Biochemist: The target is a pyridoxamine 5'-phosphate oxidase N-terminal domain-containing protein from Alphaproteobacteria.

Target sequence: MKAAFKRQIIALLDQHRIMSVATNRPDGWPQATIVGYANDGLVIYCFIARDSQKFANLMRDPRVSIAIANDVRQPLQIKGLSMAARAEWVEARGEIDHAYTLLLQRYPEYKIMPQPDPAAVPLMRFTPEIVSILDYSKGFGHSDLVSVNASDLEDVVEGRRHHWAGHPAESFNKRMAERSHM

Starting minibinder: MVAEFIEAFDDVFDNPNDPAYNRRMLRIINAIRAHYERKGSKWLVKLVDSFENAFRELVRTGGTEDALYKYYALAESLWFFALQDDEELQS

This is the structural model for those sequences.
């Protein structure tokens, strides 16, 4: 893809903490869930419980649909991603440790939880194949449709390691402010 | 169960000194632990144990900001890694 599109997709992935993931149930009904993720370039990591419906769906059919969007009141400020991706179960310890490091950078508040056991909480890698880039600042309903090729998945890290700049306690601080108004 | 957990989380967060809210949360914690014990999900049992420890510290301190933070963070972890996608507990 064009380098500008790749940068735009990665910037949108870097700006969000959660995504909507649709998986395929055995009977063909989609299951949509909200999950935390960390990306490494275009590659998306998520830890999923082995005994979950989502994991069973992915082991049967690895195809997913992913949606990310900002929550804004003005339609012309809508920015987001709609993706077709494939899931793979990652069992290599080095990649699991790398993904866990990325997740703690995205979710530093989770450092107090027990480290995920890969047998109980498999690491899934989502590899995007088709991306729709939503940017309504360019016109209502504007999207760019981009195919992902093998060279796009190469990590071009020029001193940047998914530097997530969000405040670690932001959601907690918002909830504390709500508590004060009770 | 999951809906009950969310309600009990908010009630304790807002009123950590209310004995009725605390008893309800402890009952829910025990039920969730028993559920993952039956499934053999050792890591999820450890996560529930970590949440219970944060809950008990919150009750003990009467709601310090540090205790509220840990309680919130571990509840969020339990939701993301387990409860959201557990259809047996959704009833």
């Amino acid at each position: 893809m064009k380098a500008a599109f790749k940068r735009q997709i990665i910037a949108l992935l870097d700006q969000h903490r959660i995504m909507s993931v649709a998986t395929n149930r055995p009977d063909g009904w989609p299951q949509a869930t909200i999950v935390g993720y960390a990306n490494d370039g275009l590659v998306i990591y998520c830890f999923i419980a082995r005994d979950s419906q989502k994991f069973a769906n992915l082991m049967r059919d690895p195809r997913v649909s992913i949606a990310i969007a900002n929550d804004v009141r003005q339609p012309l400020q809508i920015k987001g991603l709609s993706m077709a991706a494939r899931a793979e179960w990652v069992e290599a310890r080095g990649e699991i440790d790398h993904a866990y490091t990325l997740l703690l950078q995205r979710y530093p508040e989770y450092k107090i939880m027990p480290q995920p056991d890969p047998a109980a909480v498999p690491l899934m890698r989502f590899t995007p194949e088709i991306v729709s880039i939503l940017d309504y600042s360019k016109g209502f309903g504007h999207s760019d449709l981009v195919s992902v090729n093998a060279s796009d998945l190469e990590d071009v890290v020029e001193g940047r390691r998914h530097h997530w700049a969000g405040h670690p306690a932001e959601s907690f601080n918002k909830r504390m402010a709500e508590r004060s108004h009770m | 169960m999951v809906a009950e957990f969310i309600e009990a989380f908010d009630d304790v967060f807002d009123n950590p000194n209310d004995p009725a809210y605390n008893r309800r949360m402890l009952r829910i914690i025990n039920a969730i632990r028993a559920h993952y014990e039956r499934k053999g999900s050792k890591w999820l049992v450890k996560l529930v144990d970590s949440f219970e420890n944060a809950f008990r510290e919150l009750v003990r301190t009467g709601g310090t900001e540090d205790a509220l933070y840990k309680y919130y963070a571990l509840a969020e972890s339990l939701w993301f890694f387990a409860l959201q996608d557990d259809e047996e507990l959704q009833s």

Structural biologist: All structures and binding effects here are computed predictions, not measurements.

Biochemist: What happens when the first trial changes the binder's tyrosine 72 to phenylalanine?

Structural biologist: Tyr72, on helix 4, rests against target Ser171, Phe172 and Arg175. Predicted affinity increases, making this the current lead. Phenylalanine keeps the same neighbours, so the ring probably does the useful work, and the hydroxyl may be costly to bury.

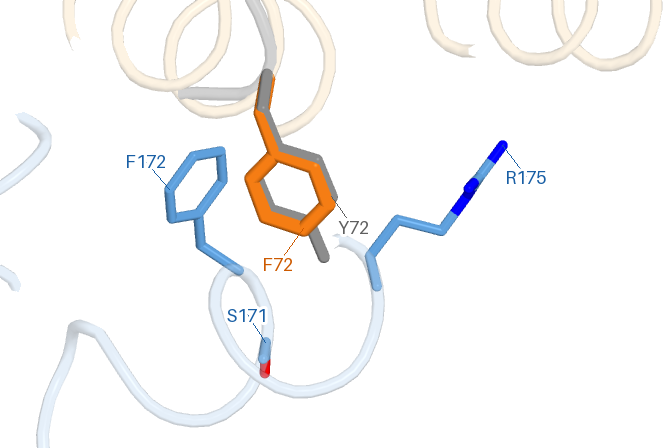
Tyrosine 72 to phenylalanine, with the old side chain gray, the new one orange, and target Ser171, Phe172 and Arg175 blue. Throughout, dashed lines are the polar contacts of just the one model drawn; a bond that most other predictions lack is treated as absent in the text.

Biochemist: What about tyrosine 69 to tryptophan, on the same helix?

Structural biologist: Tyr69 touches target Glu109 and Phe172. Predicted affinity is essentially unchanged, so the mutation is dropped. The larger ring also reaches target Ile112, and binder Glu76 gains a salt bridge to target Arg17, but the extra contacts bring no clear benefit.

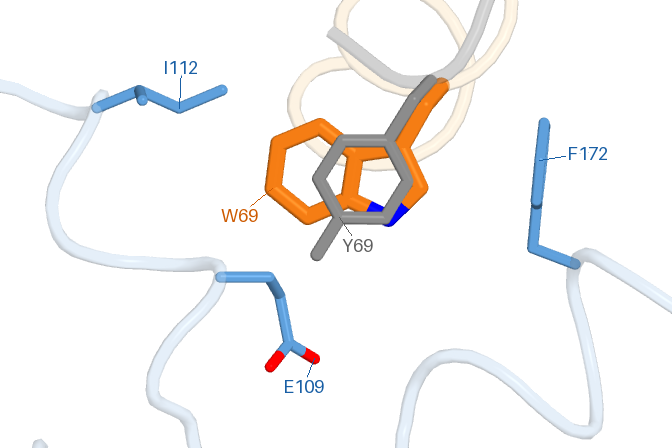
Tyrosine 69 to tryptophan, beside target Glu109, Ile112 and Phe172.

Biochemist: And serine 77 to asparagine?

Structural biologist: This helix 4 serine lies against target Tyr110. Predicted affinity holds steady, and the current lead stays. Asparagine hydrogen-bonds to the backbone of target Glu109 and touches Met113, while binder Ala73 loses contact with Glu109. The gains and losses may cancel.

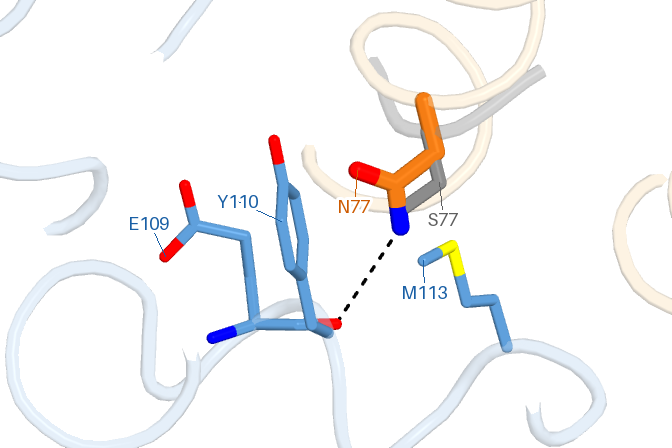
Serine 77 to asparagine, with target Glu109, Tyr110 and Met113.

Biochemist: How do serine 50 to asparagine, aspartate 85 to glutamate and glutamate 87 to phenylalanine fare together?

Structural biologist: Ser50, on helix 3, grazes target Pro114. Asp85, on helix 4, hydrogen-bonds to target Gln31, Ser52 and the backbone of Lys54, whose charge it also pairs with. Glu87, in the following loop, forms a salt bridge with target Arg25. Predicted affinity decreases sharply, and no reliable complex emerges. Lengthening one acid and removing the other could disrupt this polar network, though their effects cannot be separated.

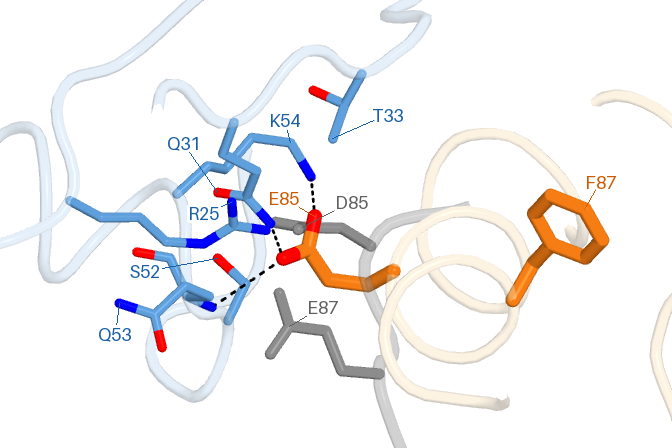
Aspartate 85 to glutamate and glutamate 87 to phenylalanine, near target Arg25, Gln31, Ser52 and Lys54.

Biochemist: What of phenylalanine 13 to leucine, tryptophan 43 to phenylalanine and phenylalanine 72 to valine?

Structural biologist: Phe13, on helix 1, meets target Phe172, Arg175, Met176 and Arg179, overlapping the patch under binder Phe72. Trp43, on helix 3, covers target Pro114 through Asp117 and Val121, with hydrogen bonds to that loop's backbone. There is a large decrease in predicted affinity, and the binder's placement becomes uncertain. Shrinking all these aromatic residues probably removes too much packing.

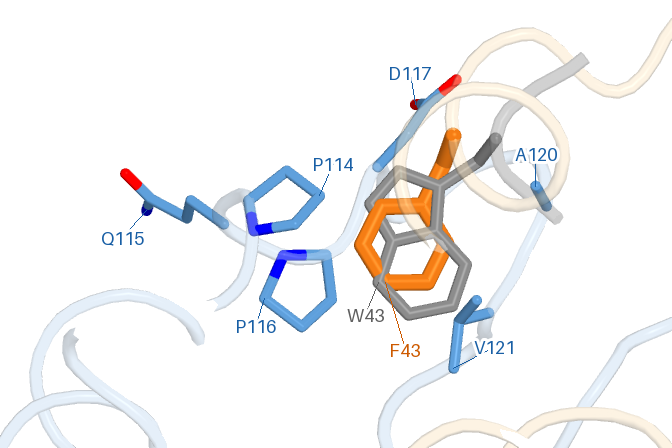
Tryptophan 43 to phenylalanine, against target Pro114 through Asp117, Ala120 and Val121.

Biochemist: What does aspartate 85 to tyrosine do alone?

Structural biologist: Asp85 is the acid held by target Gln31, Ser52 and Lys54. Predicted affinity decreases steeply, with no trustworthy bound structure. Tyrosine is bulky and uncharged, so it cannot keep the salt bridge and probably fits this polar site poorly.

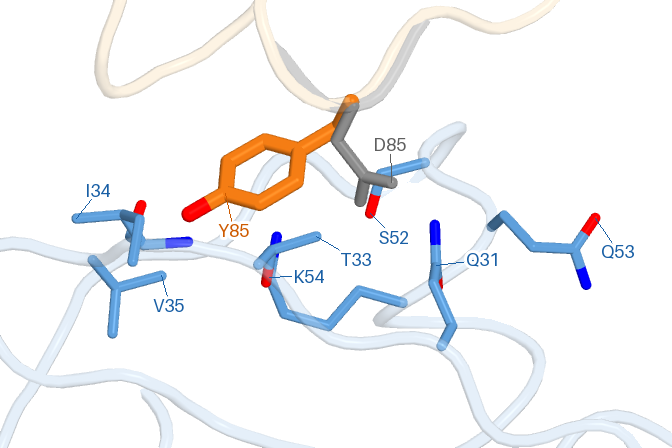
Aspartate 85 to tyrosine, overlaid on the current lead's pose near target Gln31, Ser52 and Lys54.

Biochemist: And leucine 47 to alanine, lysine 70 to methionine and glutamate 76 to aspartate?

Structural biologist: Leu47, on helix 3, contacts target Pro114. On helix 4, Lys70 leans on target Ile112, and Glu76 sits near the like-charged target Glu109. Together the mutations greatly decrease predicted affinity, leaving no dependable contacts to inspect. Lost leucine packing is one possible cause, but this trial does not isolate it.

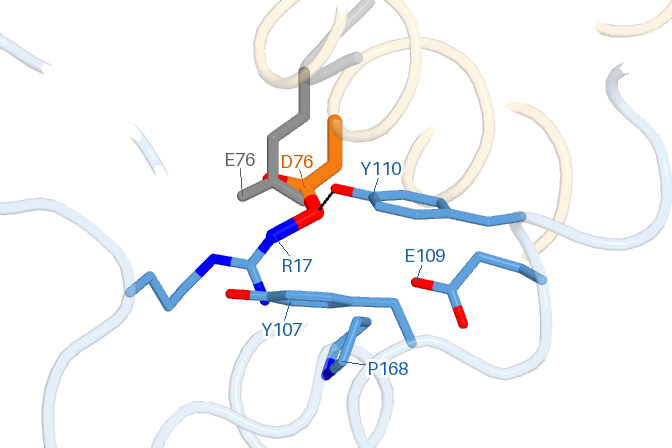
Glutamate 76 to aspartate, near target Arg17, Tyr107, Glu109 and Tyr110.

Biochemist: Suppose phenylalanine 13 to leucine and phenylalanine 72 to valine come with asparagine 30 to aspartate?

Structural biologist: Both rings pack against target Phe172 and Arg175, while Asn30, on helix 2, has no consistent target partner. Predicted affinity decreases. None of the new residues holds a contact, and binder Asp10 and Asp14 lose their salt bridges to target Arg175, suggesting that the rings secure this whole patch. The steeper predicted loss when these ring mutations accompany tryptophan 43 to phenylalanine hints that Trp43 matters too.

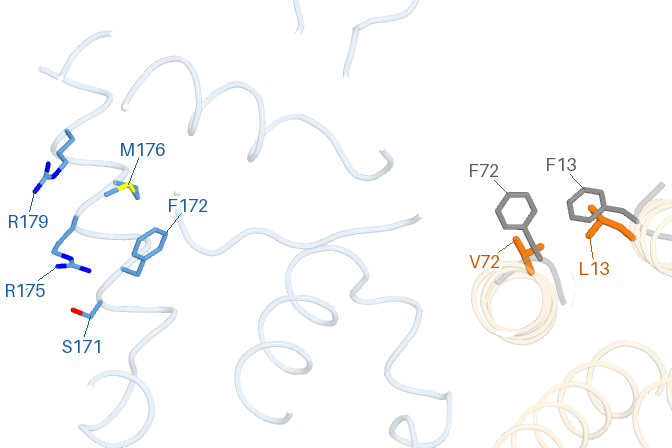
Phenylalanine 13 to leucine and phenylalanine 72 to valine, facing target Phe172, Arg175, Met176 and Arg179.

Biochemist: What follows from aspartate 10 to tyrosine, aspartate 14 to glutamate and glutamine 84 to phenylalanine?

Structural biologist: Both helix 1 aspartates pair with target Arg175, and Gln84, on helix 4, hydrogen-bonds to the backbone of target Ile34. The result is a decrease in predicted affinity. Both salt bridges vanish, even though glutamate keeps the charge, and Phe84 touches Ile34 without the hydrogen bond. Any of these losses could contribute.

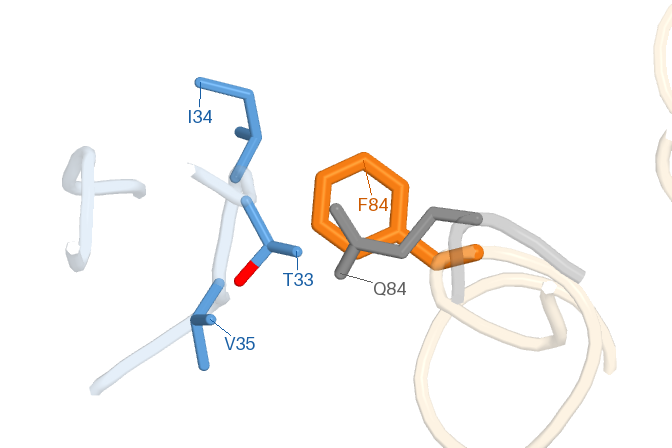
Glutamine 84 to phenylalanine, beside target Thr33, Ile34 and Val35.

Biochemist: How about leucine 47 to arginine by itself?

Structural biologist: Leu47 sits against target Pro114. Predicted affinity decreases markedly, and the binder cannot be placed with confidence. A long, charged side chain is probably a poor partner for the nonpolar proline ring.

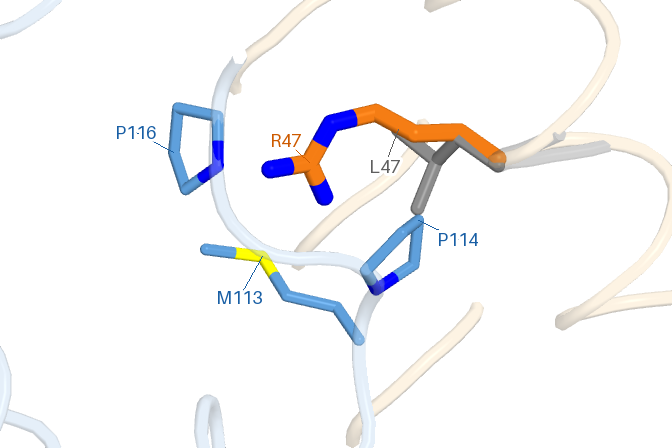
Leucine 47 to arginine, superimposed on the current lead's pose by target Met113, Pro114 and Pro116.

Biochemist: And phenylalanine 80 to tryptophan, phenylalanine 81 to tryptophan and aspartate 85 to tyrosine?

Structural biologist: Along helix 4, Phe80 touches target Ile18, Phe81 nestles among target Phe47, Met113 and Val121, and Asp85 pairs with target Lys54. Predicted affinity decreases heavily, without a convincing binding arrangement. The tyrosine alone already causes a large predicted loss, so this says little about either tryptophan.

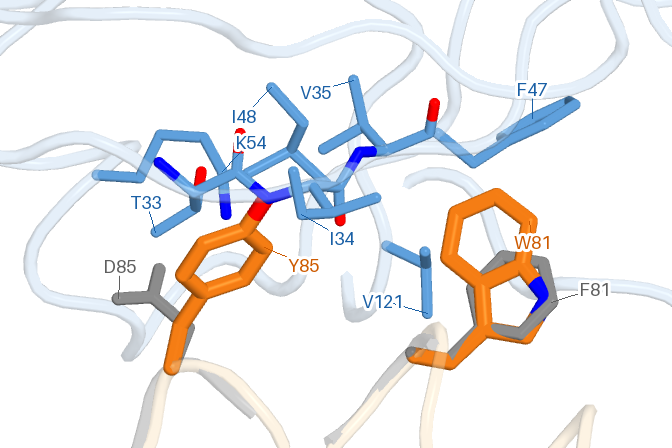
Phenylalanine 81 to tryptophan and aspartate 85 to tyrosine, overlaid on the current lead's pose near target Ile34, Phe47, Lys54 and Val121.

Biochemist: What about just phenylalanine 81 to arginine?

Structural biologist: That ring occupies the hydrophobic patch of target Phe47, Met113 and Val121. The decrease in predicted affinity is large, and the bound geometry is unresolved. Burying a charge among those side chains is likely to be expensive.

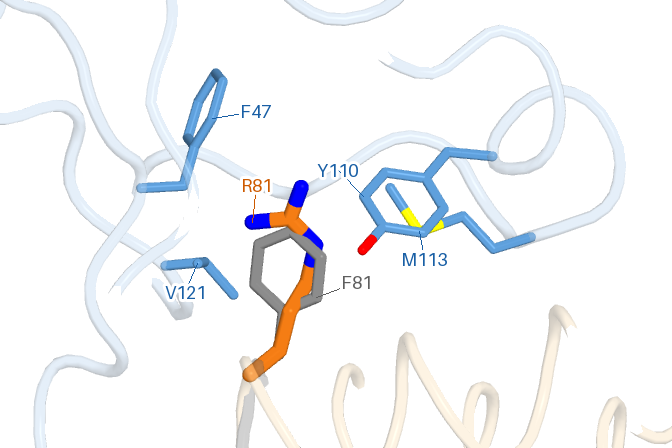
Phenylalanine 81 to arginine, placed on the current lead's pose among target Phe47, Tyr110, Met113 and Val121.

Biochemist: How does serine 77 to phenylalanine fare?

Structural biologist: The serine contacts target Tyr110. Predicted affinity decreases, so the current lead still carries only Phe72 as a change. The new ring adds target Glu109 and Met113 as neighbours, but binder Ala73 loses its contact with Glu109. The bulk may disturb how helix 4 seats.

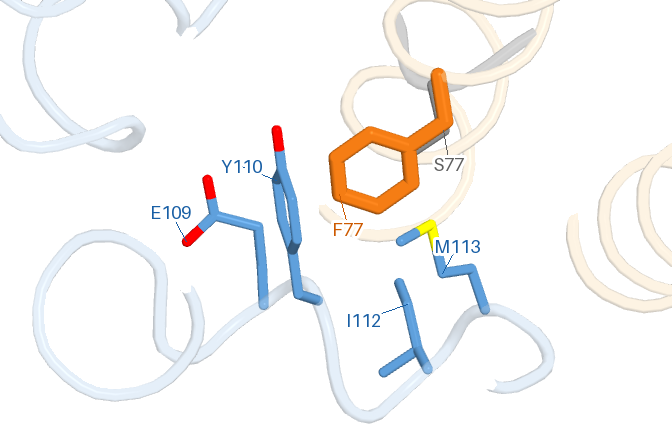
Serine 77 to phenylalanine, with target Glu109, Tyr110, Ile112 and Met113.

Biochemist: What happens with glutamate 65 to aspartate, tyrosine 69 to tryptophan and phenylalanine 80 to leucine?

Structural biologist: All lie on helix 4, where Glu65 touches target Phe172, Tyr69 touches target Glu109 and Phe172, and Phe80 touches target Ile18. Predicted affinity increases, and all three mutations enter the current lead. Asp65 only brushes the target, Trp69 extends to target Pro108 and Ile112, and Leu80 meets target Ile34. Binder Glu76 also pairs with target Arg17. Since Trp69 alone brings that bridge without a predicted gain, the benefit probably needs one or both of the other mutations.

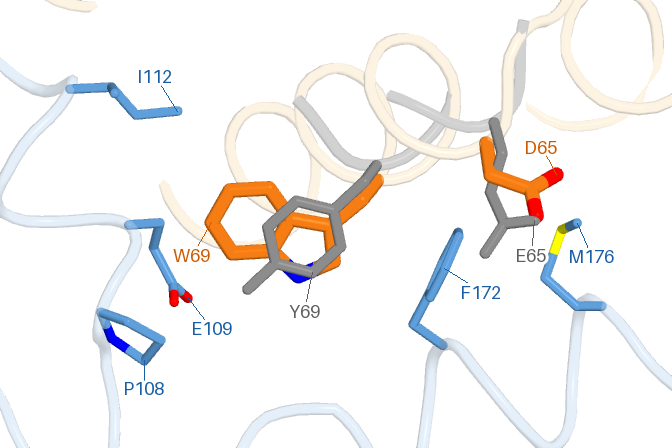
Tyrosine 69 to tryptophan and glutamate 65 to aspartate, near target Pro108, Glu109, Ile112, Phe172 and Met176.

Biochemist: From there, what of phenylalanine 13 to leucine, serine 50 to tyrosine and tryptophan 69 to glutamate?

Structural biologist: Phe13 and Trp69 both contact target Phe172, Trp69 also lies against target Glu109, and Ser50 skims target Ile112 and Pro114. Predicted affinity decreases sharply, and no pose is credible. Losing both rings while putting an acid beside Glu109 could explain it, though the tyrosine may contribute.

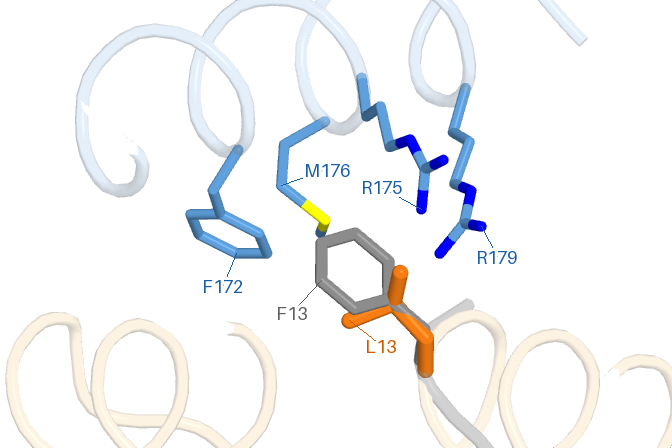
Phenylalanine 13 to leucine, facing target Phe172, Arg175, Met176 and Arg179.

Biochemist: What does serine 77 to asparagine do in this background?

Structural biologist: Ser77 now touches target Met113 rather than Tyr110. Here predicted affinity increases, and the current lead takes on Asn77. It keeps the Met113 contact and hydrogen-bonds to target Glu109, where the earlier trial's bond goes to that residue's backbone. Binder Ala73 also keeps its contact this time. The intervening mutations may position the amide more favorably.

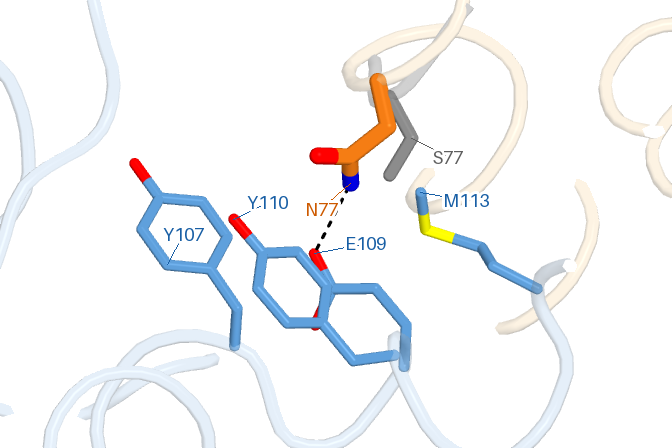
Serine 77 to asparagine, among target Tyr107, Glu109, Tyr110 and Met113.

Biochemist: And lysine 46 to arginine?

Structural biologist: Lys46, on helix 3, rests on target Pro114. The swap decreases predicted affinity, so lysine stays. Arginine touches the same proline, and the contacts offer no clear explanation.

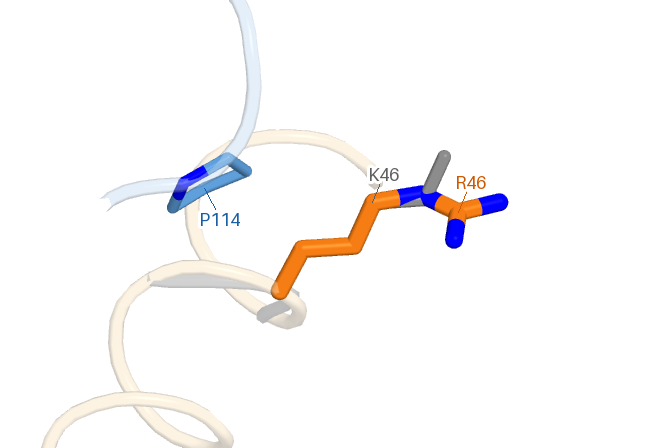
Lysine 46 to arginine, beside target Pro114.

Biochemist: What about leucine 44 to glycine, lysine 46 to phenylalanine and phenylalanine 72 to tyrosine?

Structural biologist: On helix 3, Leu44 touches target Ala49 and Lys46 touches target Pro114, while Phe72 still meets target Ser171, Phe172 and Arg175. Predicted affinity decreases greatly, with no reliable pose. Glycine may weaken the helix, and tyrosine reverses an earlier favorable change, but each mutation's share is unknown.

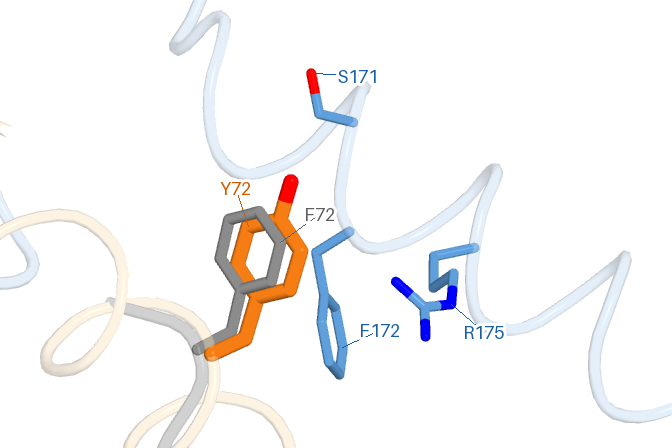
Phenylalanine 72 to tyrosine, against target Ser171, Phe172 and Arg175.

Biochemist: Which design comes out best overall?

Structural biologist: It is the current lead, with Asp65, Trp69, Phe72, Asn77 and Leu80, all on helix 4. Its predicted affinity is far higher than the starting design's, and its interface is modelled with confidence.

Final sequence: MVAEFIEAFDDVFDNPNDPAYNRRMLRIINAIRAHYERKGSKWLVKLVDSFENAFRELVRTGGTDDALWKYFALAENLWLFALQDDEELQS

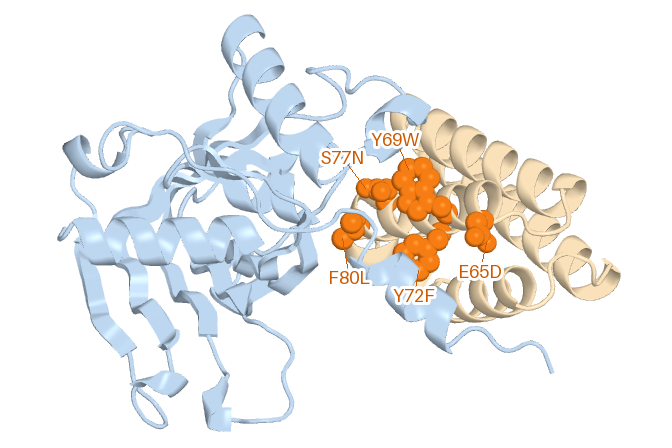
The final complex, with the target pale blue, the binder pale orange and side chains that differ from the start as orange spheres.

Biochemist: So what does this target want from a binder?

Structural biologist: The predictions favor aromatic rings at binder positions 13 and 72 against the target helix bearing Phe172 and Arg175, with phenylalanine preferred over tyrosine at 72. They also favor nonpolar packing by Leu47 on target Pro114 and by Phe81 among target Phe47, Met113 and Val121. Trp43 appears useful along the target's Pro114 loop, although it is never changed alone.

For polar contacts, they favor a short acid at binder position 85, facing target Gln31 and Lys54. Combined mutations lend weaker support to keeping Asp10 and Asp14 for target Arg175, Gln84 for the backbone of target Ile34, and Glu87 for target Arg25. Binder Asp65, Trp69 and Leu80 are favored as a set, and with them in place, so is Asn77 beside target Glu109.

The predictions argue against arginine at binder positions 46, 47 and 81, bulky rings at 77 and 85, and shrinking several aromatic residues together. Extra contacts alone do not reliably increase predicted affinity, and a mutation that is neutral in one background can help in another.